# Side-chain swaps in a nanobody against Metallosphaera ubiquitin

The nanobody covers a patch of Metallosphaera ubiquitin that runs from the hydrophobic face of its β-sheet, over a loop and a short helix, to the C-terminal tail. All structures and binding effects here come from modelling and are not experimental findings.

Target sequence: MVKVVLRGPLVSIFSGNEFSVKGDNLISILSKIDKRGIIVSDGRIKPGYLILVNGMDFRLLKKEVLEDSDTVDIIPINHGG

Starting nanobody: EVQLVESGGGLVQPGGSLRLSCTASGMISNILVMGWYRQAPGNQRELAATILSGGSTVYADSVKGRFTISRDKNTVYLQMNSLKPEDTAVYYCHLLIAVSDDDEDFYWGQGTQVTVSS

Modelled complex:
């Protein structure tokens, strides 16, 4: 399972700071947590989030397939605290 | 065109300090993120520290309490204290800007070497 770590205001919004999710596709994994479309909409990650896969911004990854050992951090950019 | 110029790397003894700087130049607007990634030999590039446009900071667990990131306009600084041999890496400045309501662009610097060795 991929570990998804939420930070900042997302912790309160999703009532948790850490989720284990089955899957190997970032958008699919996030959609399983994000039932209300706060992070993902129309098959795309909405602007305004720093998303790291094992410490690397997801836009910079060469591979699109995640592994069970991977950790995804989701950090809202536009919140000042 | 956007360019990133890093400086401040070098050789230092364990326990020492270095201060990295990186200046973004060119047509820059709506900076979302400025920060530092690092890549040790044989490893993947990983985030060391970043500062978000809202003022929040993100640090790798391995550097918390020792590194401090700050930003002044288009320049980001990384104060690295209590350096350890495991901090040895090439440090890459990183910039994320908004180019439209739905699009974001990334830029990398050329890297600056930090070596922590007795």
């Amino acid at each position: 399972m991929v570990k998804v770590v939420l930070r900042g205001p997302l912790v309160s919004i999703f009532s948790g700071n850490e989720f284990s999710v089955k899957g190997d596709n970032l958008i699919s994994i996030l959609s399983k947590i994000d039932k209300r479309g706060i992070i993902v909409s129309d098959g795309r990650i909405k602007p305004g989030y720093l998303i790291l896969v094992n410490g690397m911004d997801f836009r910079l990854l060469k591979k699109e397939v995640l592994e069970d050992s991977d950790t995804v951090d989701i950090i809202p950019i536009n919140h000042g605290g | 065109e956007v360019q990133l110029v890093e400086s401040g790397g070098g050789l230092v003894q364990p326990g020492g300090s270095l201060r990295l700087s990186c200046t973004a130049s060119g047509m820059i607007s709506n900076i979302l993120v400025m920060g530092w990634y690092r890549q040790a030999p044989g490893n993947q590039r990983e985030l060391a520290a970043t500062i978000l446009s809202g003022g929040s900071t993100v640090y790798a667990d391995s550097v918390k309490g020792r590194f401090t990131i700050s930003r002044d306009k288009n320049t980001v600084y990384l104060q690295m204290n209590s350096l350890k041999p495991e901090d040895t890496a090439v440090y890459y400045c990183h910039l994320l800007i908004a180019v439209s309501d739905d699009d974001e662009d990334f830029y990398w610097g050329q890297g600056t070497q930090v070596t922590v060795s007795s």

Numbering is sequential along each chain and follows no antibody scheme. At the start, the binder's Leu32, Val33 and Leu52 gather around target Ile77. Its framework meets the target's Gly55–Asp57 loop, while its Glu104, Phe106 and Trp108 engage the helix at Arg59 and Leu60. Each round alters the template, meaning the best design so far, and is compared with it.

## Round 1: V33Y

The V33Y variant shows better predicted binding. In CDR1, Val33 touches target Ile77, whereas Tyr33 lies against target Leu50 and hydrogen-bonds to Asp57. Tyrosine probably suits this spot because its ring can cover a hydrophobic side chain while its hydroxyl reaches a polar one. Although binder Glu104 loses a hydrogen bond to the backbone of target Gly48, the variant becomes the template.

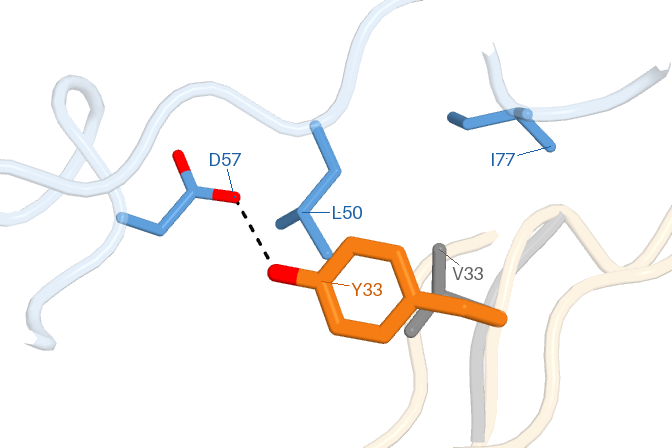
V33Y beside target Leu50, Asp57 and Ile77, with the old side chain in gray, the new one in orange and target residues in blue. Each close-up shows one of several predicted models, with close polar atoms joined by dashes; only those that persist from model to model count as bonds in the text.

## Round 2: V58Y

With V58Y, predicted target binding is enhanced. Val58 in CDR2 only grazes target Arg7, Leu50 and Ile75. The larger tyrosine settles onto target Leu52 and Ile75, apparently filling space that valine leaves open over the sheet. Elsewhere, binder Asp61 gains a salt bridge to target Arg7, and binder Ser56 loses a hydrogen bond to His79. The swap is kept.

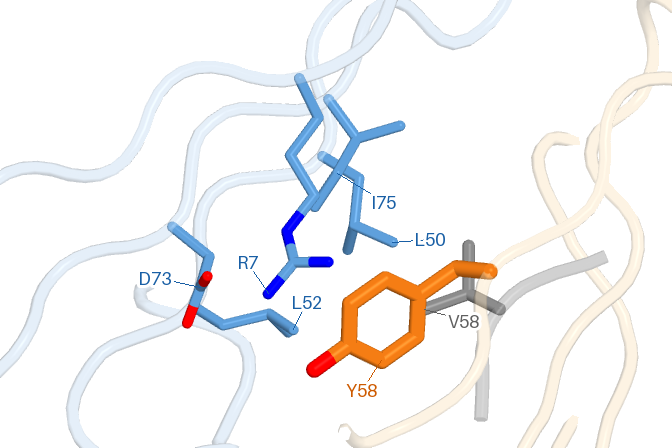
V58Y with target Arg7, Leu50, Leu52, Asp73 and Ile75.

## Round 3: F106L

Introduced into the template, F106L produces a predicted loss in binding. Phe106 in CDR3 spans target Asp57, Arg59 and Leu60, and leucine keeps the helix contacts but misses Asp57. The Asp61 salt bridge also goes, as does the packing of binder Tyr37 on target Met56 and of binder Glu104 on Arg59. The broad ring may help seat this template as a whole, and Phe106 stays.

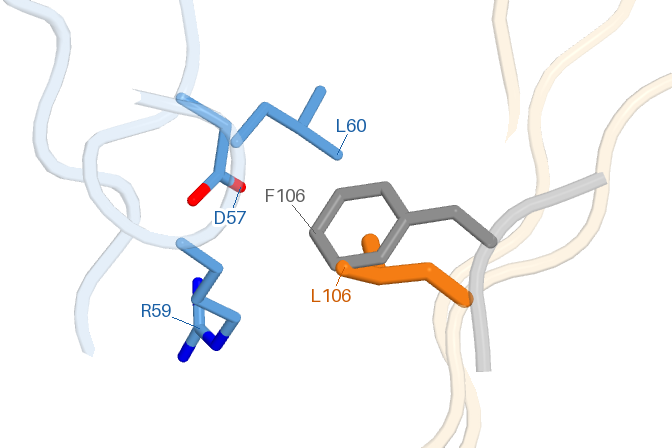
F106L with target Asp57, Arg59 and Leu60.

## Round 4: F106Q

Carrying F106Q, the binder is predicted to interact far more weakly than the template does. No reliable bound arrangement emerges, so the new contacts are unknown. A flexible, polar glutamine is plausibly a poor substitute for a ring lying across target Asp57, Arg59 and Leu60. The swap is dropped.

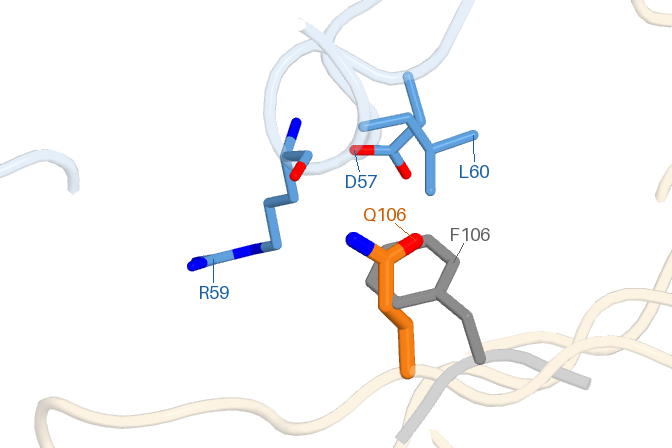
F106Q with target Asp57, Arg59 and Leu60.

## Round 5: S56F, A98E and F106N

In the variant with S56F, A98E and F106N, the modelled bond with the target is far weaker than in the template, and the binder cannot be placed with confidence. Beforehand, binder Ser56 brushes target Pro76, Ala98 has no lasting contact, and Phe106 lies on the helix. Losing that ring may matter, but the three swaps cannot be separated here. None is kept.

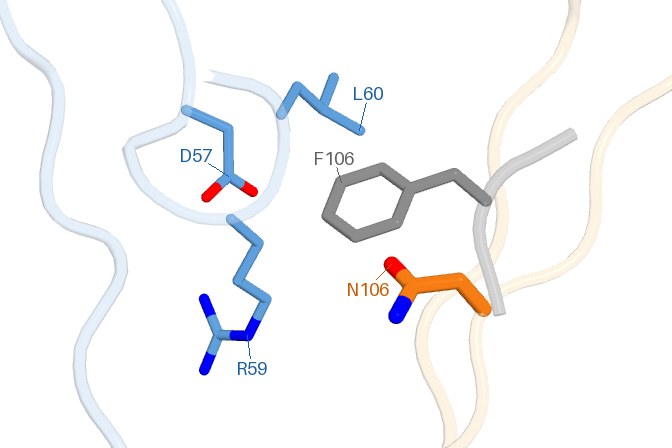
F106N with target Asp57, Arg59 and Leu60.

## Round 6: L32G, S56T and F106L

For L32G, S56T and F106L together, the predicted verdict is a severely impaired binder, with no dependable docking. Glycine removes the side chain that rests on target Ile77 and may loosen CDR1, while threonine adds a methyl group near target Pro76. F106L alone costs less, which suggests that one or both of its companions add to the damage. The template stands.

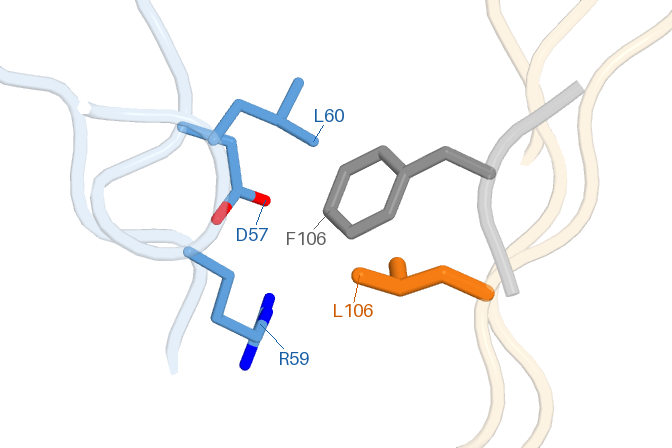
F106L with target Asp57, Arg59 and Leu60.

## Round 7: Y58Q

The Y58Q variant shows much poorer predicted binding, and its position on the target is uncertain. Tyr58 covers target Leu52 and Ile75, two hydrophobic side chains that offer an amide no hydrogen-bond partner. Glutamine probably cannot replace that cover, so tyrosine remains.

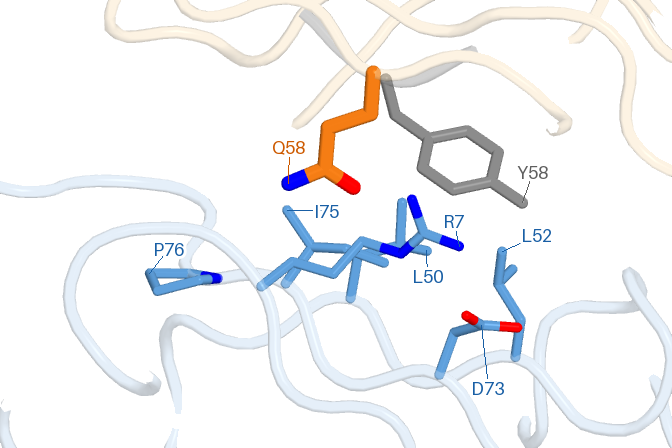
Y58Q, laid onto the earlier design's pose, with target Arg7, Leu50, Leu52, Asp73, Ile75 and Pro76.

## Round 8: N30G, S56I and Y58V

With N30G, S56I and Y58V, predicted binding is diminished. Binder position 30 has no stable contact before or after, and Ile56 gains one with target His79. Val58 leaves target Leu52 and only skims Ile75, and the salt bridge from binder Asp61 to Arg7 disappears. This mirrors round 2, making the loss of tyrosine a likely though unproven cause. The set is discarded.

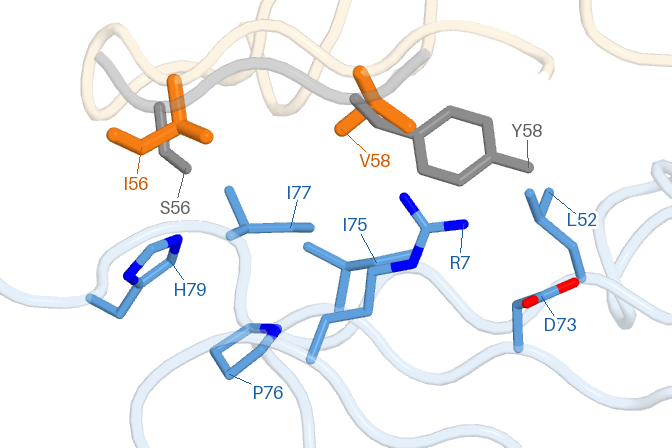
Y58V and S56I with target Arg7, Leu52, Ile75, Ile77 and His79.

## Round 9: D102Q

Placed in the template, D102Q produces essentially no net change in predicted binding. Asp102 in CDR3 forms a salt bridge with target Arg44, and glutamine replaces it with a hydrogen bond to the same residue. A neutral polar partner seems sufficient, perhaps because water weakens surface charge pairs. The template keeps Asp102.

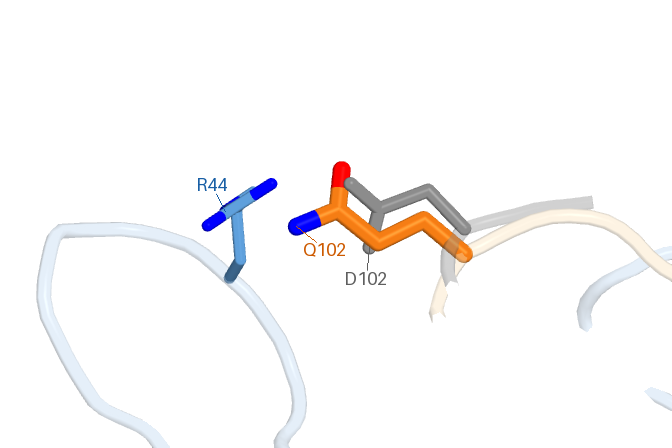
D102Q with target Arg44.

## Round 10: L52F, Y58D and D102I

Carrying L52F, Y58D and D102I, the binder forms a far weaker predicted interaction, with no trustworthy model of the complex. The swaps enlarge the leucine on target Leu50 and Ile77, put a charge where tyrosine covers target Leu52 and Ile75, and remove the acid paired with Arg44. Given round 7, Asp58 is a reasonable suspect, but no swap is isolated. All are set aside.

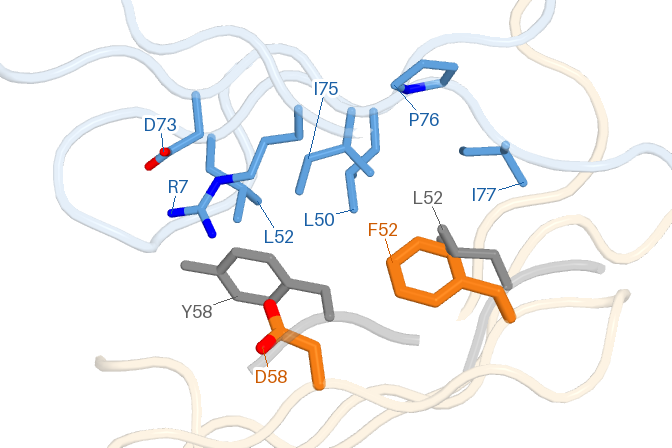
L52F and Y58D with target Arg7, Leu50, Leu52, Ile75 and Ile77.

## Round 11: A98E and F106N

In the variant with A98E and F106N, the computed bond is much weaker than in the template. Glu98, like alanine, finds no steady partner. Asn106 retains target Leu60 but gives up Asp57 and Arg59. Binder Asp61 loses its bridge to target Arg7, while binder Lys64 moves out of close range of that like-charged residue. The lost coverage fits rounds 3 and 4, though Glu98 may contribute. Neither swap is kept.

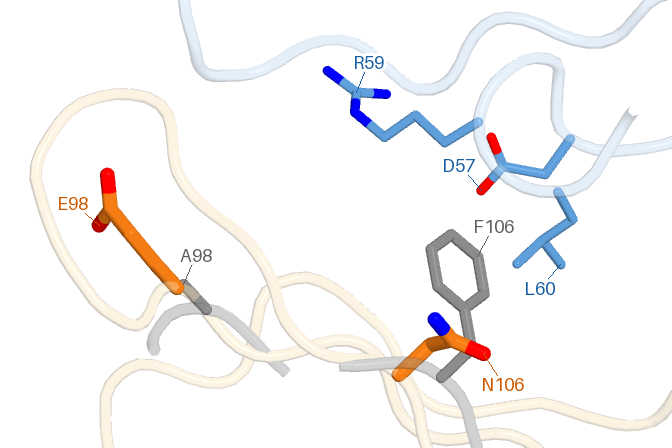
F106N and A98E with target Asp57, Arg59 and Leu60.

## Round 12: L52F, S56F and L96M

For L52F, S56F and L96M together, the predicted verdict is an improved binder. Phe52 keeps leucine's contacts with target Leu50 and Ile77 and adds Ile75. Phe56 lies along Asn78 and His79 in the tail, where serine only brushes Pro76. Met96 presses against target Arg59 and Leu60, whereas leucine makes only glancing contact with Asp57 and Arg59.

Binder Thr57 and Lys64 gain hydrogen bonds to the backbone of target Gly81. In exchange, binder Gly54 loses its backbone bond to Ile77, Glu104 its packing on Arg59, and Phe106 its contact with Asp57. Wider coverage plausibly explains the gain, though credit belongs to the set. All three enter the template.

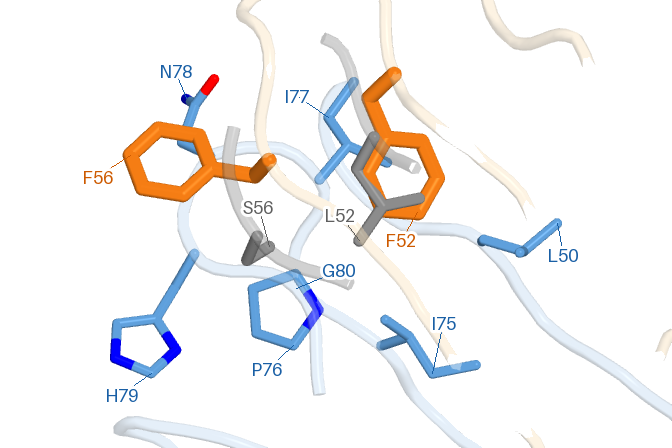
L52F and S56F with target Leu50, Ile75, Ile77, Asn78 and His79.

## Round 13: F106N

The F106N variant shows roughly unchanged predicted binding. In this template Phe106 touches only target Leu60, and asparagine does the same. The contrast with earlier swaps here suggests that the ring matters less once its footprint has shrunk, possibly because Met96 now shares the helix. Phe106 is retained.

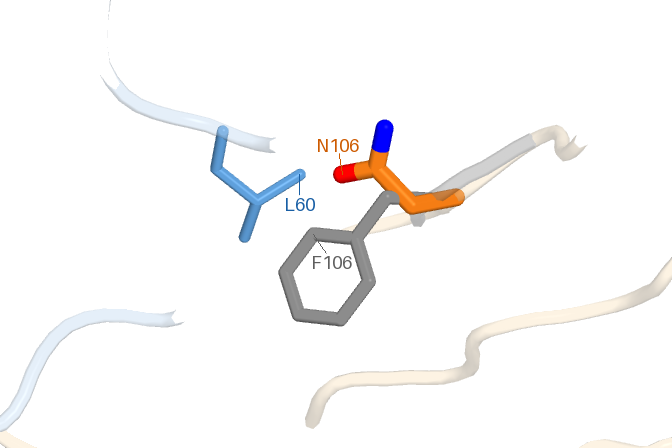
F106N with target Leu60.

## Round 14: Y33R

With Y33R, predicted binding is sharply diminished, and no convincing complex is found. Tyr33 rests on target Leu50 and hydrogen-bonds to Asp57. Arginine could in principle pair with that aspartate, but it likely covers the leucine poorly and brings positive charge near target Arg59. Tyrosine stays.

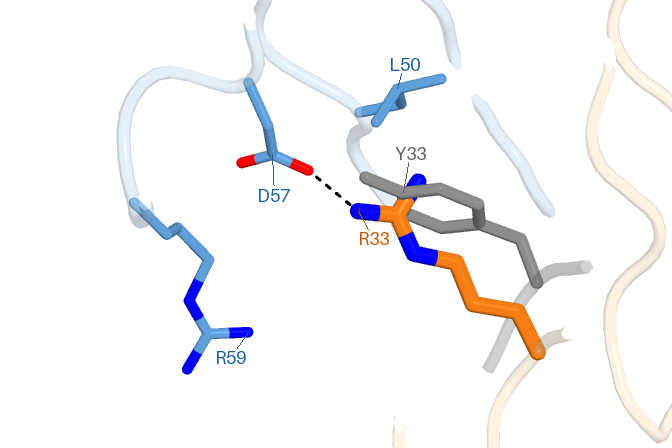
Y33R with target Leu50, Asp57 and Arg59.

## Round 15: I31V and M34F

Introduced into the template, I31V and M34F produce a predicted gain in binding. Neither CDR1 position contacts the target consistently before or after, so the contacts do not explain the result. An effect on loop shape or internal packing is possible. Both swaps are carried forward.

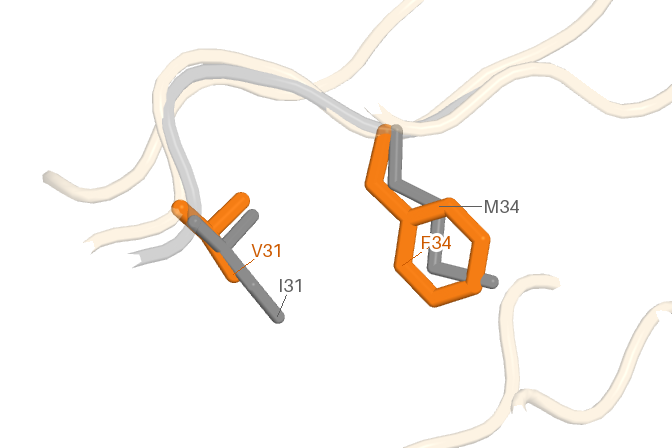
I31V and M34F, with no target residue close enough to be drawn.

## Round 16: F56I and D102Y

Carrying F56I and D102Y, the binder forms a weaker predicted interaction than the template. Ile56 keeps target His79 but loses Asn78. Tyr102 trades the salt bridge with target Arg44 for a hydrogen bond and packing. Binder Tyr37 gains contact with Leu60, but Phe52 leaves Ile75 and Thr57 loses its backbone bond to Gly81. A looser hold on the tail may be responsible, although neither swap is tested alone. Both are dropped.

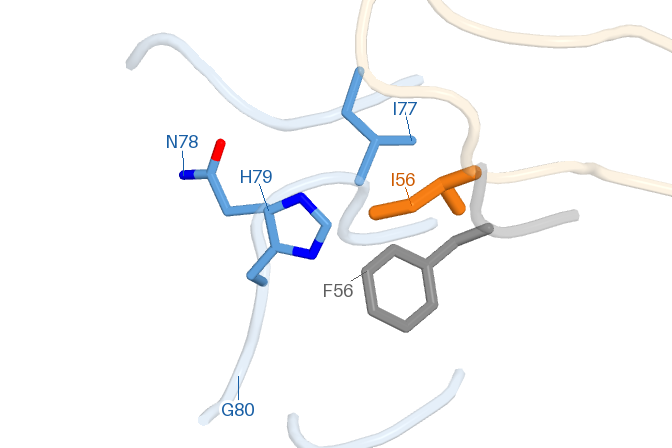
F56I with target Ile77, Asn78, His79 and Gly80.

## Round 17: D102E

In the D102E variant, the modelled bond is about as strong as in the template. The longer glutamate preserves the salt bridge with target Arg44, suggesting some latitude in side-chain length. Binder Lys64 also comes near the like-charged target Arg7. The template is unchanged.

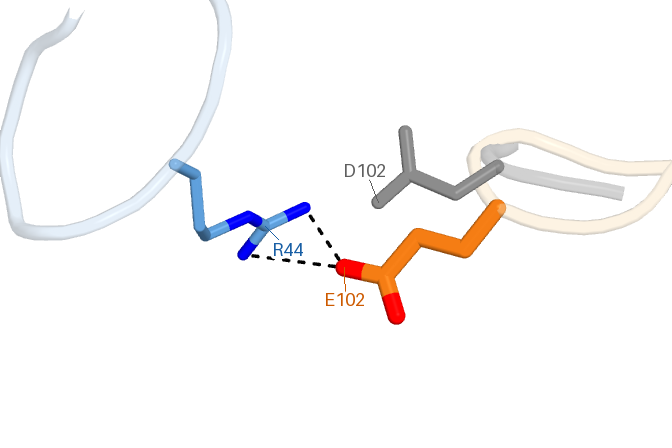
D102E with target Arg44.

## The resulting design

The best design is the round 15 template, carrying I31V, Y33 in place of valine, M34F, L52F, S56F, V58Y and L96M. It is predicted to bind far better than the starting nanobody, and its interface is modelled with confidence.

Final nanobody: EVQLVESGGGLVQPGGSLRLSCTASGMISNVLYFGWYRQAPGNQRELAATIFSGGFTYYADSVKGRFTISRDKNTVYLQMNSLKPEDTAVYYCHLMIAVSDDDEDFYWGQGTQVTVSS

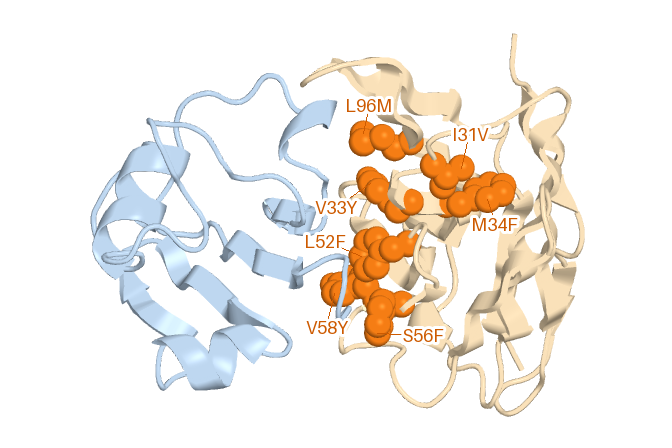
The whole final complex, with the target in pale blue, the binder in pale orange and side chains that differ from the start as orange spheres.

## What the target wants from a binder

The predictions favor aromatic cover over the target's hydrophobic Leu50, Leu52, Ile75 and Ile77. Tyrosines at binder positions 33 and 58 have the clearest support, with Tyr33 also hydrogen-bonding to target Asp57. Phe52 on this patch, Phe56 along the tail and Met96 at the helix are favored as a group. So is the pair Val31 and Phe34, for unclear reasons.

Around that core, the modelled interface uses the binder's Tyr37 and Leu47 to hydrogen-bond to the target's Gly55–Asp57 backbone. Binder Asp61, Asp102 and Glu104 pair with target Arg7, Arg44 and Arg59, respectively, and position 102 accepts glutamate or glutamine about equally well.

The predictions argue against arginine at binder position 33 and against small, polar or charged replacements for Tyr58. Position 106 appears to need its ring when it spans target Asp57, Arg59 and Leu60, but tolerates asparagine when it touches Leu60 alone, so any swap there is best judged in the design that will carry it.